The starting design is a 76-residue minibinder that lies along the edge of a strand in its target, a glycine N-acyltransferase-like protein from Branchiostoma.

Target sequence: MGKPVPQQDDLLQLYTGFKLGGYATNRLPDSSVSLGRLGPEHAEFVNRTWTWGGPPKVLEFIRYVLATFPSKCVFNKQGEPLAYTVQQPWGECGMSKALVPGRYGTIAMKSMGNEVLKAGDVPYGFMEPSNKKMKKVVDGDLVPKWDPSGSCFYVSL

Starting binder sequence: MTVEELLELAKKALGSDDYEPVMARERIYDDDDDDDRRFNVMFRKEDPETGELEFYLVDVDVDPDDDVDITVRKLI

Predicted complex (target, then binder):
């Protein structure tokens, strides 16, 4: 293990700070989908689909998170995930993925934000600066943009 | 600082070599008035009594003069 800790030149995800907004009303696009949660049985799926998933040791962390912390997932009629947002142990709603085109990522993200707000906490996450679709989600009419802002990137282990 | 140096600092704070590193990341705040580098390093360990995995988050804050402030949290 002699690799240097990356400086900014290895940054794969940047964000302007944002506050996830949600409303009490759930807004599903039609009856072909349902809103639910992920469980530990979805850990391998999340490990394969989440940007920072992959290694077996990350799989074990994902299983623990899915078993322990809140998540929101839009499922199709076959029970297949279309989009998910998972709260990590420190409060961040940062384990997210939109698997198919549509509003499903927005629905999962805003539903999670509503749950965090109801708990009395501030919903937050990180996004790539180039992710214009997510920027529209977080800059929508639900929650003012979070200030101050910051960024993060993952360090390869 | 290297990944190896970061992991060694975090392991010292945990108190043993029994912890396996899982993930790490660096946090950067835009309005930060210092040049500290802030890392979150996650470790796992198997509980010898229950066999269940335990996860720990180690926050490592390194100032420009190489002073280090470390906080350890056991995750539920």
């Amino acid at each position: 293990m002699g690799k240097p800790v990356p400086q900014q030149d290895d940054l794969l995800q940047l964000y302007t700070g944002f506050k996830l907004g949600g409303y009490a009303t759930n807004r599903l696009p039609d009856s072909s989908v349902s809103l639910g949660r992920l469980g530990p049985e979805h850990a391998e799926f999340v490990n394969r689909t989440w940007t920072w998933g992959g290694p077996p040791k990350v799989l074990e962390f994902i299983r623990y998170v899915l078993a322990t912390f809140p998540s929101k997932c839009v499922f199709n009629k076959q029970g297949e995930p279309l989009a998910y947002t998972v709260q990590q142990p420190w409060g961040e709603c940062g384990m997210s993925k939109a698997l198919v085109p549509g509003r499903y990522g927005t629905i999962a993200m805003k539903s999670m934000g509503n749950e965090v707000l109801k708990a009395g906490d501030v919903p937050y996450g990180f996004m790539e600066p180039s992710n214009k679709k997510m920027k529209k989600v977080v800059d929508g009419d639900l929650v003012p943009k979070w200030d101050p802002s910051g960024s993060c990137f993952y360090v390869s282990l | 600082m290297t990944v190896e140096e970061l992991l060694e600092l975090a392991k010292k704070a945990l108190g043993s070599d029994d912890y396996e590193p899982v993930m790490a990341r660096e946090r950067i705040y835009d309005d930060d008035d210092d040049d500290d580098r802030r890392f979150n390093v996650m470790f796992r360990k198997e509980d010898p009594e229950t066999g269940e995995l335990e996860f720990y988050l180690v926050d490592v804050d390194v100032d420009p003069d190489d002073d280090v402030d470390i906080t350890v949290r056991k995750l539920i």

The binder's first strand pairs with the target through backbone hydrogen bonds, running from binder Ala24 to Asp30 opposite target Val155 to Ser149. Beside it, binder Met23, Met42 and Phe55 cover an aromatic patch that includes the target's Phe61, Tyr64 and Trp90. All structures and binding effects here are model predictions, and experiments might show something different.

Each mutant is built on the best design so far, called the working design. Replacements are always in the binder, and the partners named for them belong to the target.

The first mutant has tryptophan in place of Glu4, methionine in place of Ala24, glutamine in place of Arg37 and valine in place of Phe55. Glu4 and Arg37 only graze the target, while Ala24 pairs with Val155 and touches Leu157, and Phe55 rests against Phe61 and Tyr64. It comes out behind in the prediction, with no reliable pose. Crowding at position 24 or lost aromatic contact at 55 could be responsible.

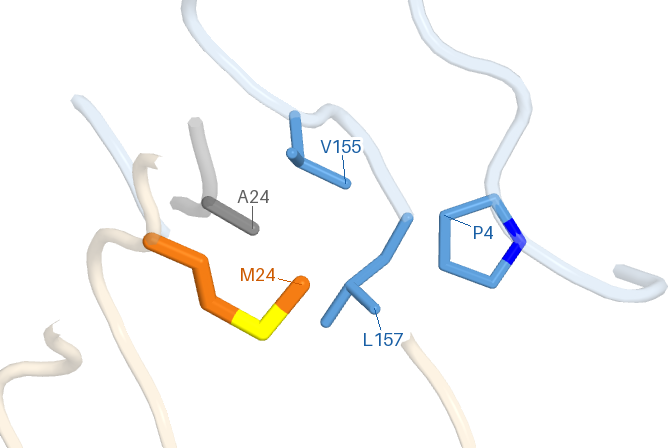
Methionine in place of Ala24 near target Pro4, Val155 and Leu157, with the old side chain gray, the new one orange and the target's residues blue. The close-ups each come from a single predicted structure, whose polar contacts are dashed; the discussion ignores those that don't recur across predictions.

Next come tyrosine in place of Leu7, alanine in place of Glu20, histidine in place of Phe55 and valine in place of Leu75. The first two old residues brush the target's Leu157 and Lys57 respectively, and Leu75 lies against Tyr64 and Pro89, sharing the tyrosine with Phe55. The prediction puts this mutant behind and cannot place it with confidence. A more polar ring and a shorter side chain may cover Tyr64 poorly.

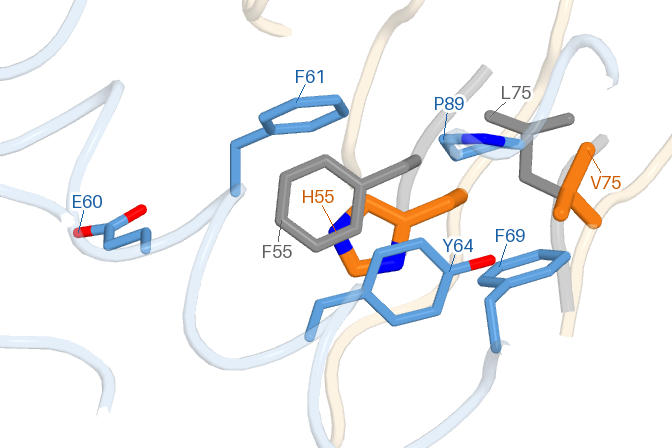
Histidine in place of Phe55 and valine in place of Leu75, with target Phe61, Tyr64 and Pro89.

Another mutant puts tyrosine in place of Leu6, glutamate in place of Pro21, histidine in place of Arg25 and lysine in place of Arg27. Leu6 has no lasting partner, Pro21's backbone hydrogen-bonds to Lys57, and Arg27 touches Phe126. Arg25 stretches across Trp90, Cys152 and Tyr154 to a salt bridge with Glu92. This combination also falls behind, and its pose is too uncertain to show which replacement matters.

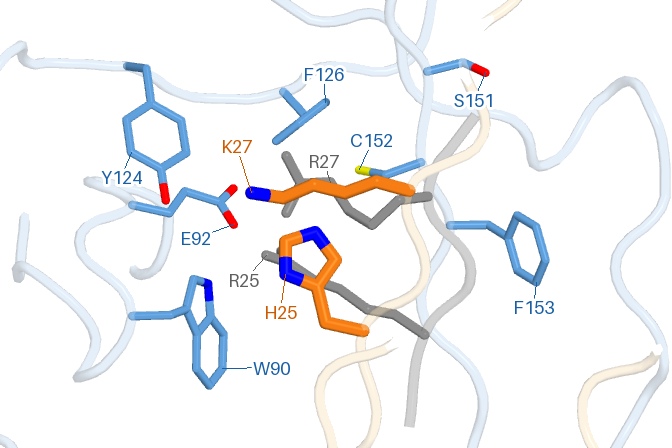
Histidine in place of Arg25 and lysine in place of Arg27, with target Trp90, Glu92 and Phe126.

Asparagine in place of Arg25, on its own, tests the side chain that reaches the target's Glu92. The mutant comes out behind, again without a dependable pose. Asparagine may be too short to span the aromatic surface and meet the glutamate.

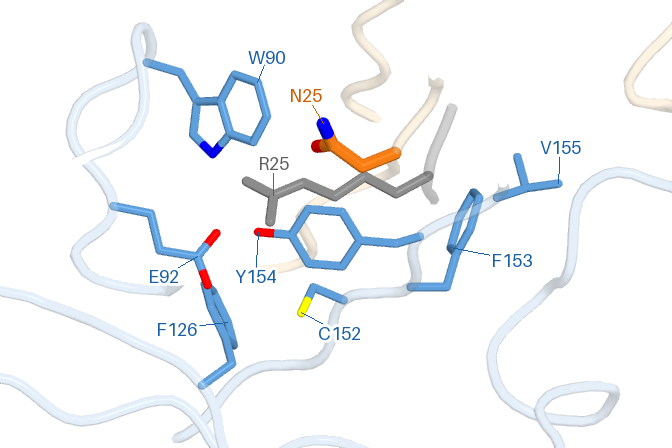
Asparagine in place of Arg25, with target Trp90, Glu92 and Tyr154.

That asparagine is then combined with lysine in place of Glu4, lysine in place of Glu26 and leucine in place of Ile76. Glu4 is peripheral, Glu26 pairs with and leans on Phe153, and Ile76 touches Phe69 while its backbone bonds to Tyr64. The prediction leaves the mutant behind, with no settled placement. The additions evidently do not rescue the asparagine.

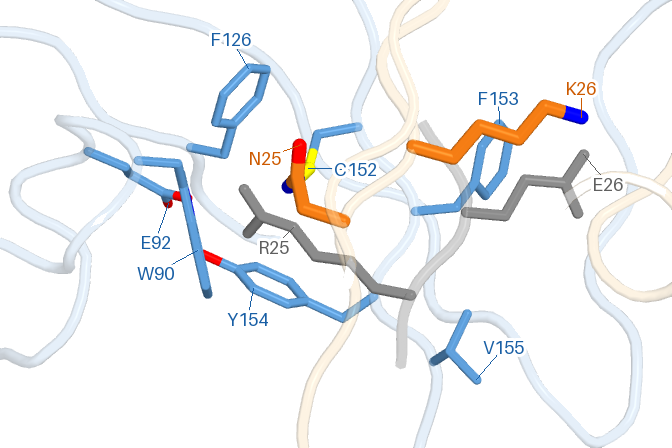
Asparagine in place of Arg25 and lysine in place of Glu26, with target Glu92, Phe153 and Tyr154.

Tyrosine in place of Ile28 comes with isoleucine in place of Phe55. Ile28 pairs with the target's Ser151 and contacts Gln8 and Phe153, while Phe55 sits on the aromatic patch. The pair comes out behind, and no trustworthy pose emerges. A poorly accommodated hydroxyl at 28 and a missing ring at 55 are both possible causes.

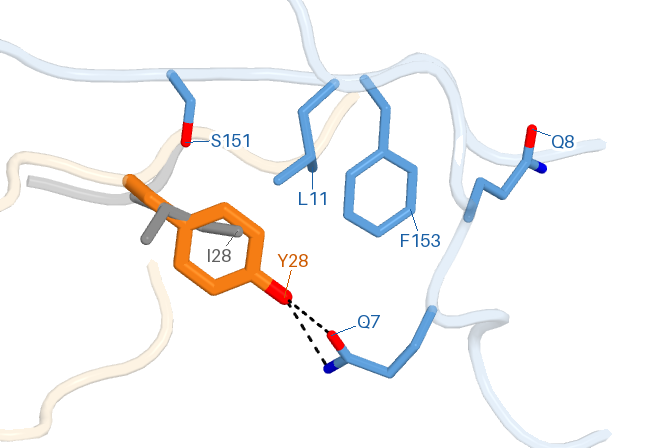
Tyrosine in place of Ile28, with target Gln8, Ser151 and Phe153.

Isoleucine in place of Arg73 alters a residue that just skims the target's Trp90. The prediction is about level, so the starting design remains the working design. The isoleucine finds no steady partner, suggesting that this position contributes little here.

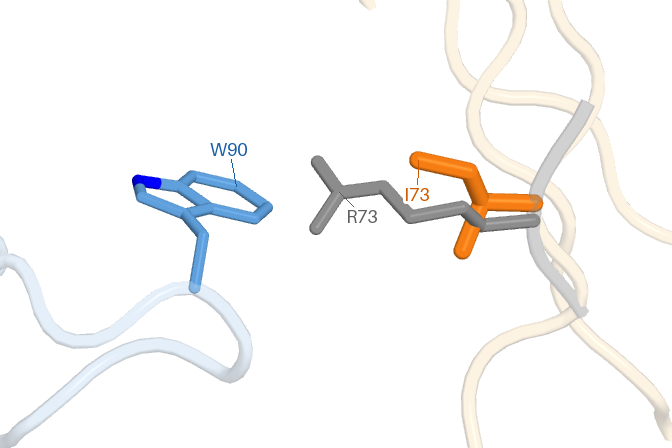
Isoleucine in place of Arg73, with target Trp90.

The next mutant has glutamine in place of Arg25, phenylalanine in place of Ile28, glutamate in place of the binder's Pro64 and proline in place of Ile76. Arg25 supplies the bridge to Glu92, Ile28 contacts Gln8 and Phe153, Pro64 has no regular partner, and Ile76 meets Tyr64 and Phe69. It comes out far ahead in the prediction and becomes the working design, with all four replacements.

Gln25 hydrogen-bonds to the target's Glu92 and Tyr154, and binder Arg27 takes over the salt bridge. Phe28 keeps the strand pairing and nestles against Leu11, Cys152 and Phe153. Pro76 preserves the old contacts, and Glu64 makes no steady ones. Glutamine's extra reach over asparagine and a better-filled hydrophobic site at 28 are plausible explanations, though neither is isolated.

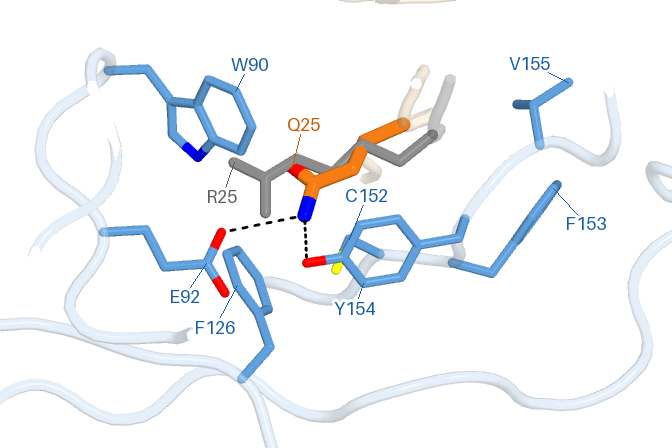
Glutamine in place of Arg25, with target Trp90, Glu92 and Tyr154.

On this background come alanine in place of Leu7, arginine in place of Asp30, methionine in place of Leu53 and tyrosine in place of Leu75. The old residues touch, in order, Leu157 (faintly), Ser149, Glu60, and Tyr64 with Pro89. The mutant lands behind in the prediction. Arg30 adds a hydrogen bond to the target's Pro148 backbone, but Ala7 and Met53 lose touch, Tyr75 keeps only Pro89, and binder Pro76 leaves Phe69. Those losses may outweigh the gain.

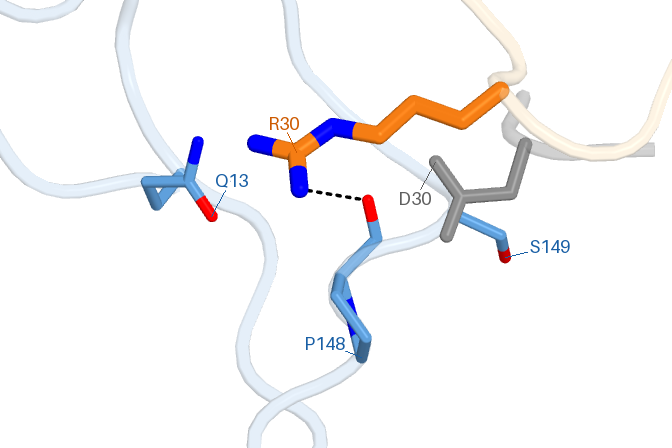
Arginine in place of Asp30, with target Pro148 and Ser149.

Tyrosine in place of Arg37 is paired with aspartate in place of Pro76. Arg37 now contacts the target's Lys3, and Pro76 meets Tyr64 and Phe69. The prediction places this mutant behind. Tyr37 touches Lys3 and Pro4, while Asp76 keeps the backbone bond but gives up Phe69, perhaps because a carboxylate suits that nonpolar surface poorly.

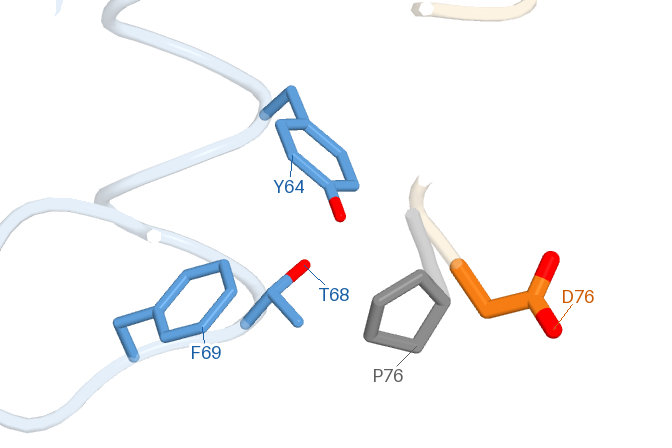
Aspartate in place of Pro76, with target Tyr64, Thr68 and Phe69.

Lysine in place of Asp30 and methionine in place of Phe55 alter the pairing partner of Ser149 and the ring against Phe61 and Tyr64. Together they come out far behind in the prediction. Lys30 retains the aspartate's contacts, but Met55 reaches only Tyr64, and binder Val22 and Met42 lose Val58 and Trp90 respectively. A loosened hydrophobic patch is a likely explanation, though the lysine may contribute.

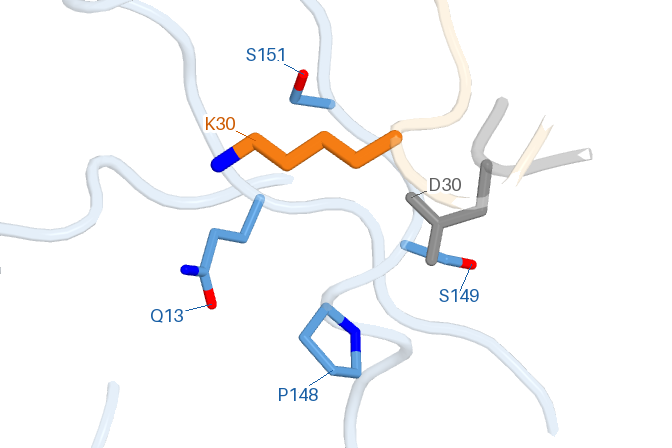
Lysine in place of Asp30, with target Pro148, Ser149 and Ser151.

Proline in place of Gln25 and tyrosine in place of Glu26 change neighbors that bond to Glu92 and Tyr154, and to the Phe153 backbone, respectively. This mutant comes out behind. Its pose shifts: Pro25 meets Val155, and Tyr26 takes the site by Trp90, Glu92 and Tyr154, abandoning Phe153. Proline lacks a backbone NH and fits strands badly, which may push the pairing out of register.

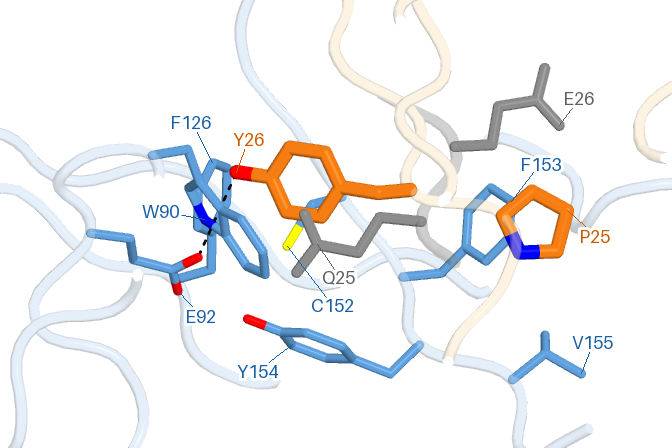
Proline in place of Gln25 and tyrosine in place of Glu26, with target Trp90, Glu92, Phe153 and Val155.

Valine in place of Pro21 comes with glycine in place of Leu75. Pro21's backbone bonds to the target's Lys57, and Leu75 covers Tyr64 and Pro89. The prediction drops far behind and offers no credible pose. Glycine removes a hydrophobic side chain entirely, and both replacements free the backbone, so either could unsettle the interface.

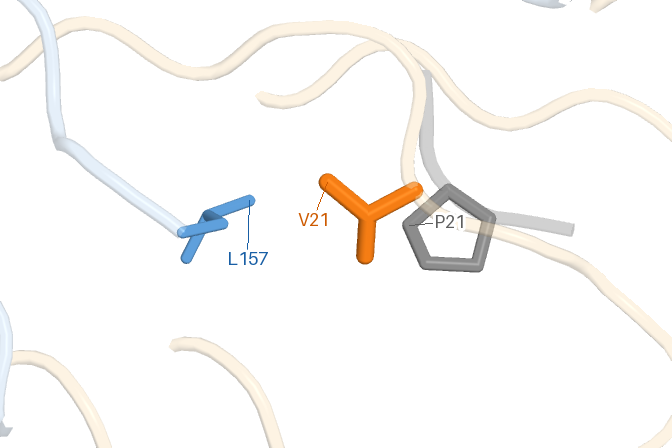
Valine in place of Pro21, with target Leu157.

Next are leucine in place of Glu26, which lies against the target's Phe153, and alanine in place of Met42, which touches Phe61, Pro89 and Trp90. The mutant comes out ahead in the prediction, and both replacements enter the working design. Leu26 keeps the pairing and offers Phe153 a nonpolar neighbor. Ala42 touches only Phe61, while binder Met23 now reaches Trp90 and Arg27 bonds to Tyr124. A better match at 26, extra room at 42, or both could explain it.

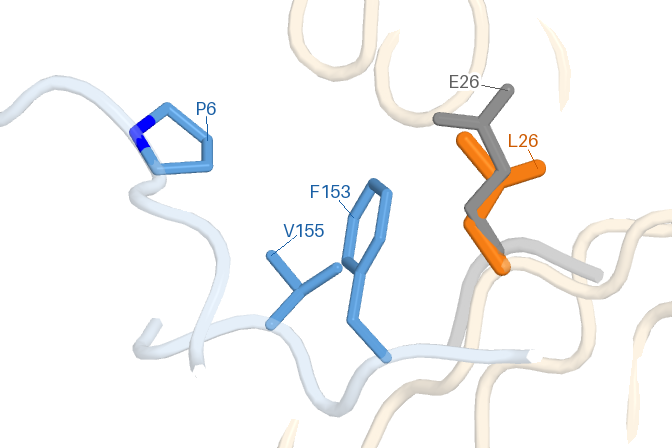
Leucine in place of Glu26, with target Pro6, Phe153 and Val155.

Leucine then goes in place of Val22, Phe28 and Tyr29, with asparagine in place of Phe55. Val22 touches Lys57 and Phe61, Phe28 meets Ser151 and Phe153, Tyr29 grazes Phe126 and nearby residues, and Phe55 contacts Phe61 and Tyr64. The result is far behind in the prediction. Leu22 keeps only Phe61, Leu28 holds its contacts, Leu29 just brushes Ser149, and Asn55 loses Phe61. Binder Arg27 also loses its bonds to Glu92 and Tyr124. Removing three aromatic rings may leave the interface poorly supported.

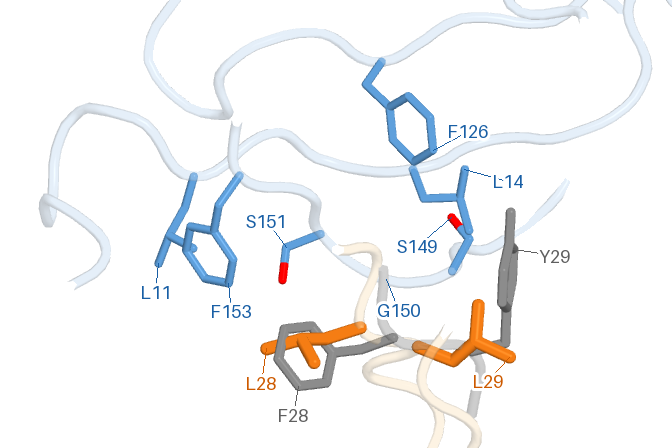
Leucine in place of both Phe28 and Tyr29, with target Phe126, Ser149, Ser151 and Phe153.

Alanine in place of Leu26 is tried with tyrosine in place of Pro76. Leu26 lies against the target's Phe153, and Pro76 touches Thr68 and Phe69 while bonding to Tyr64. The pair falls behind in the prediction. Ala26 still meets Phe153, presumably over less area, and Tyr76 keeps only the backbone bond. The large ring may not fit where proline does.

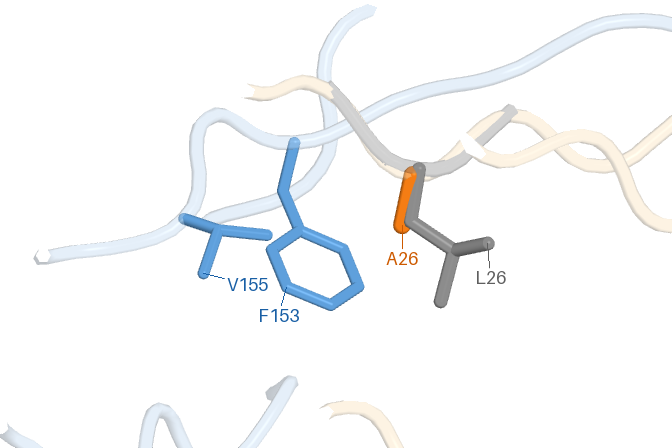
Alanine in place of Leu26, with target Phe153 and Val155.

Phenylalanine in place of Ala42 enlarges a residue that touches only the target's Phe61. It comes out behind in the prediction. The ring adds Tyr64 and Pro89 as partners, but binder Phe55 loses Phe61, Pro76 loses Thr68, and Arg27 loses its salt bridge. Bulk here seems to displace useful neighbors.

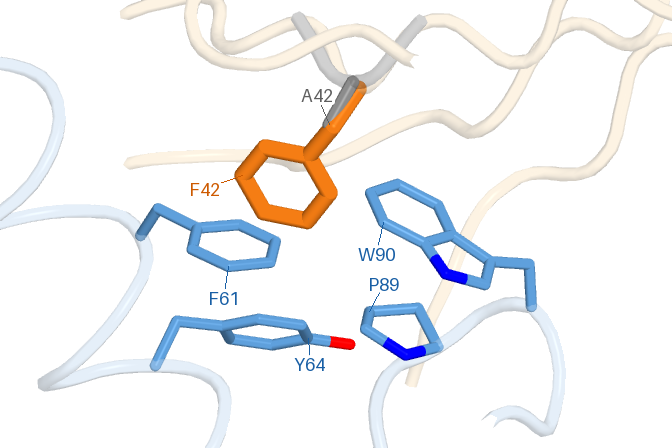
Phenylalanine in place of Ala42, with target Phe61, Tyr64 and Pro89.

Leucine in place of Val22 returns by itself, at the position beside the target's Lys57 and Phe61. It comes out ahead in the prediction and joins the working design. Leu22 lies against Glu60 and Phe61, and binder Glu20 and Arg44 form salt bridges with Lys57 and Glu60, although Leu53 leaves Glu60 and Phe55 leaves Phe61. The longer side chain probably fits the target's helix better. The earlier setback with this leucine therefore likely came from its companions.

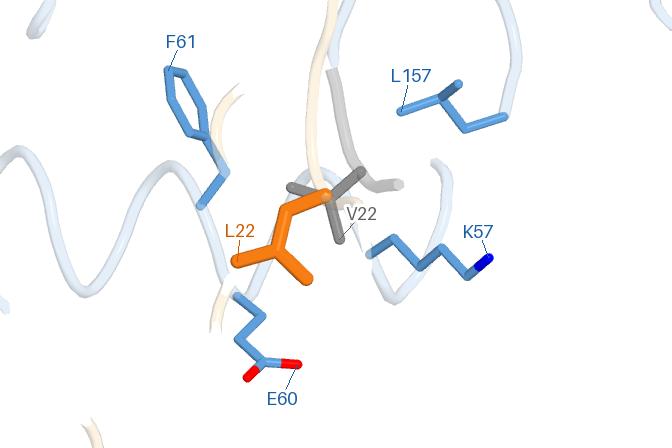
Leucine in place of Val22, with target Lys57, Glu60 and Phe61.

That mutant is the best design overall, far ahead of the start in the prediction and with a confidently modelled interface. It carries Leu22, Gln25, Leu26, Phe28, Ala42, Glu64 and Pro76.

Final binder sequence: MTVEELLELAKKALGSDDYEPLMAQLRFYDDDDDDDRRFNVAFRKEDPETGELEFYLVDVDVDEDDDVDITVRKLP

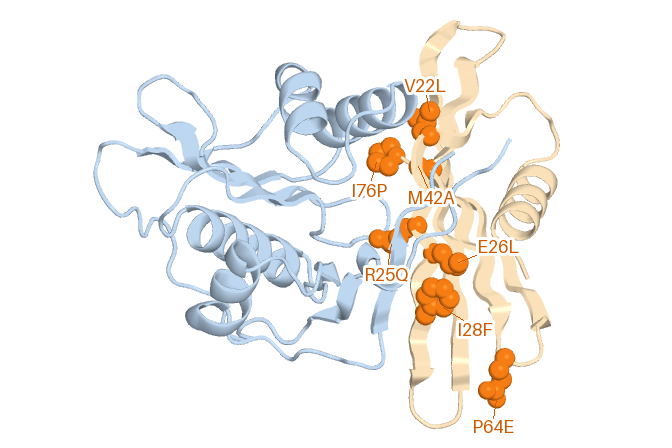
The whole final complex, with the target pale blue, the binder pale orange and side chains that differ from the start as orange spheres.

For this target, the predictions favor an unbroken strand, with binder positions 24, 26, 28 and 30 paired to target Val155, Phe153, Ser151 and Ser149. Nonpolar Leu26 and Phe28 flank the target's Phe153. On the strand's other face, binder position 25 favors a polar side chain long enough to reach Glu92, such as glutamine, with Arg27 supplying the charge.

Over the target's aromatic patch, the favored binder residues are hydrophobic Leu22, Met23, Phe55 and Leu75, a small residue at 42 and a compact proline at 76, with Glu20 and Arg44 making salt bridges at the rim. The clearest things to avoid are asparagine at 25 and phenylalanine at 42, each tested alone. Proline within the paired strand, lysine or arginine at 30, and every tested replacement of Phe55 or Leu75 also fare poorly in the predictions, though only ever alongside other changes.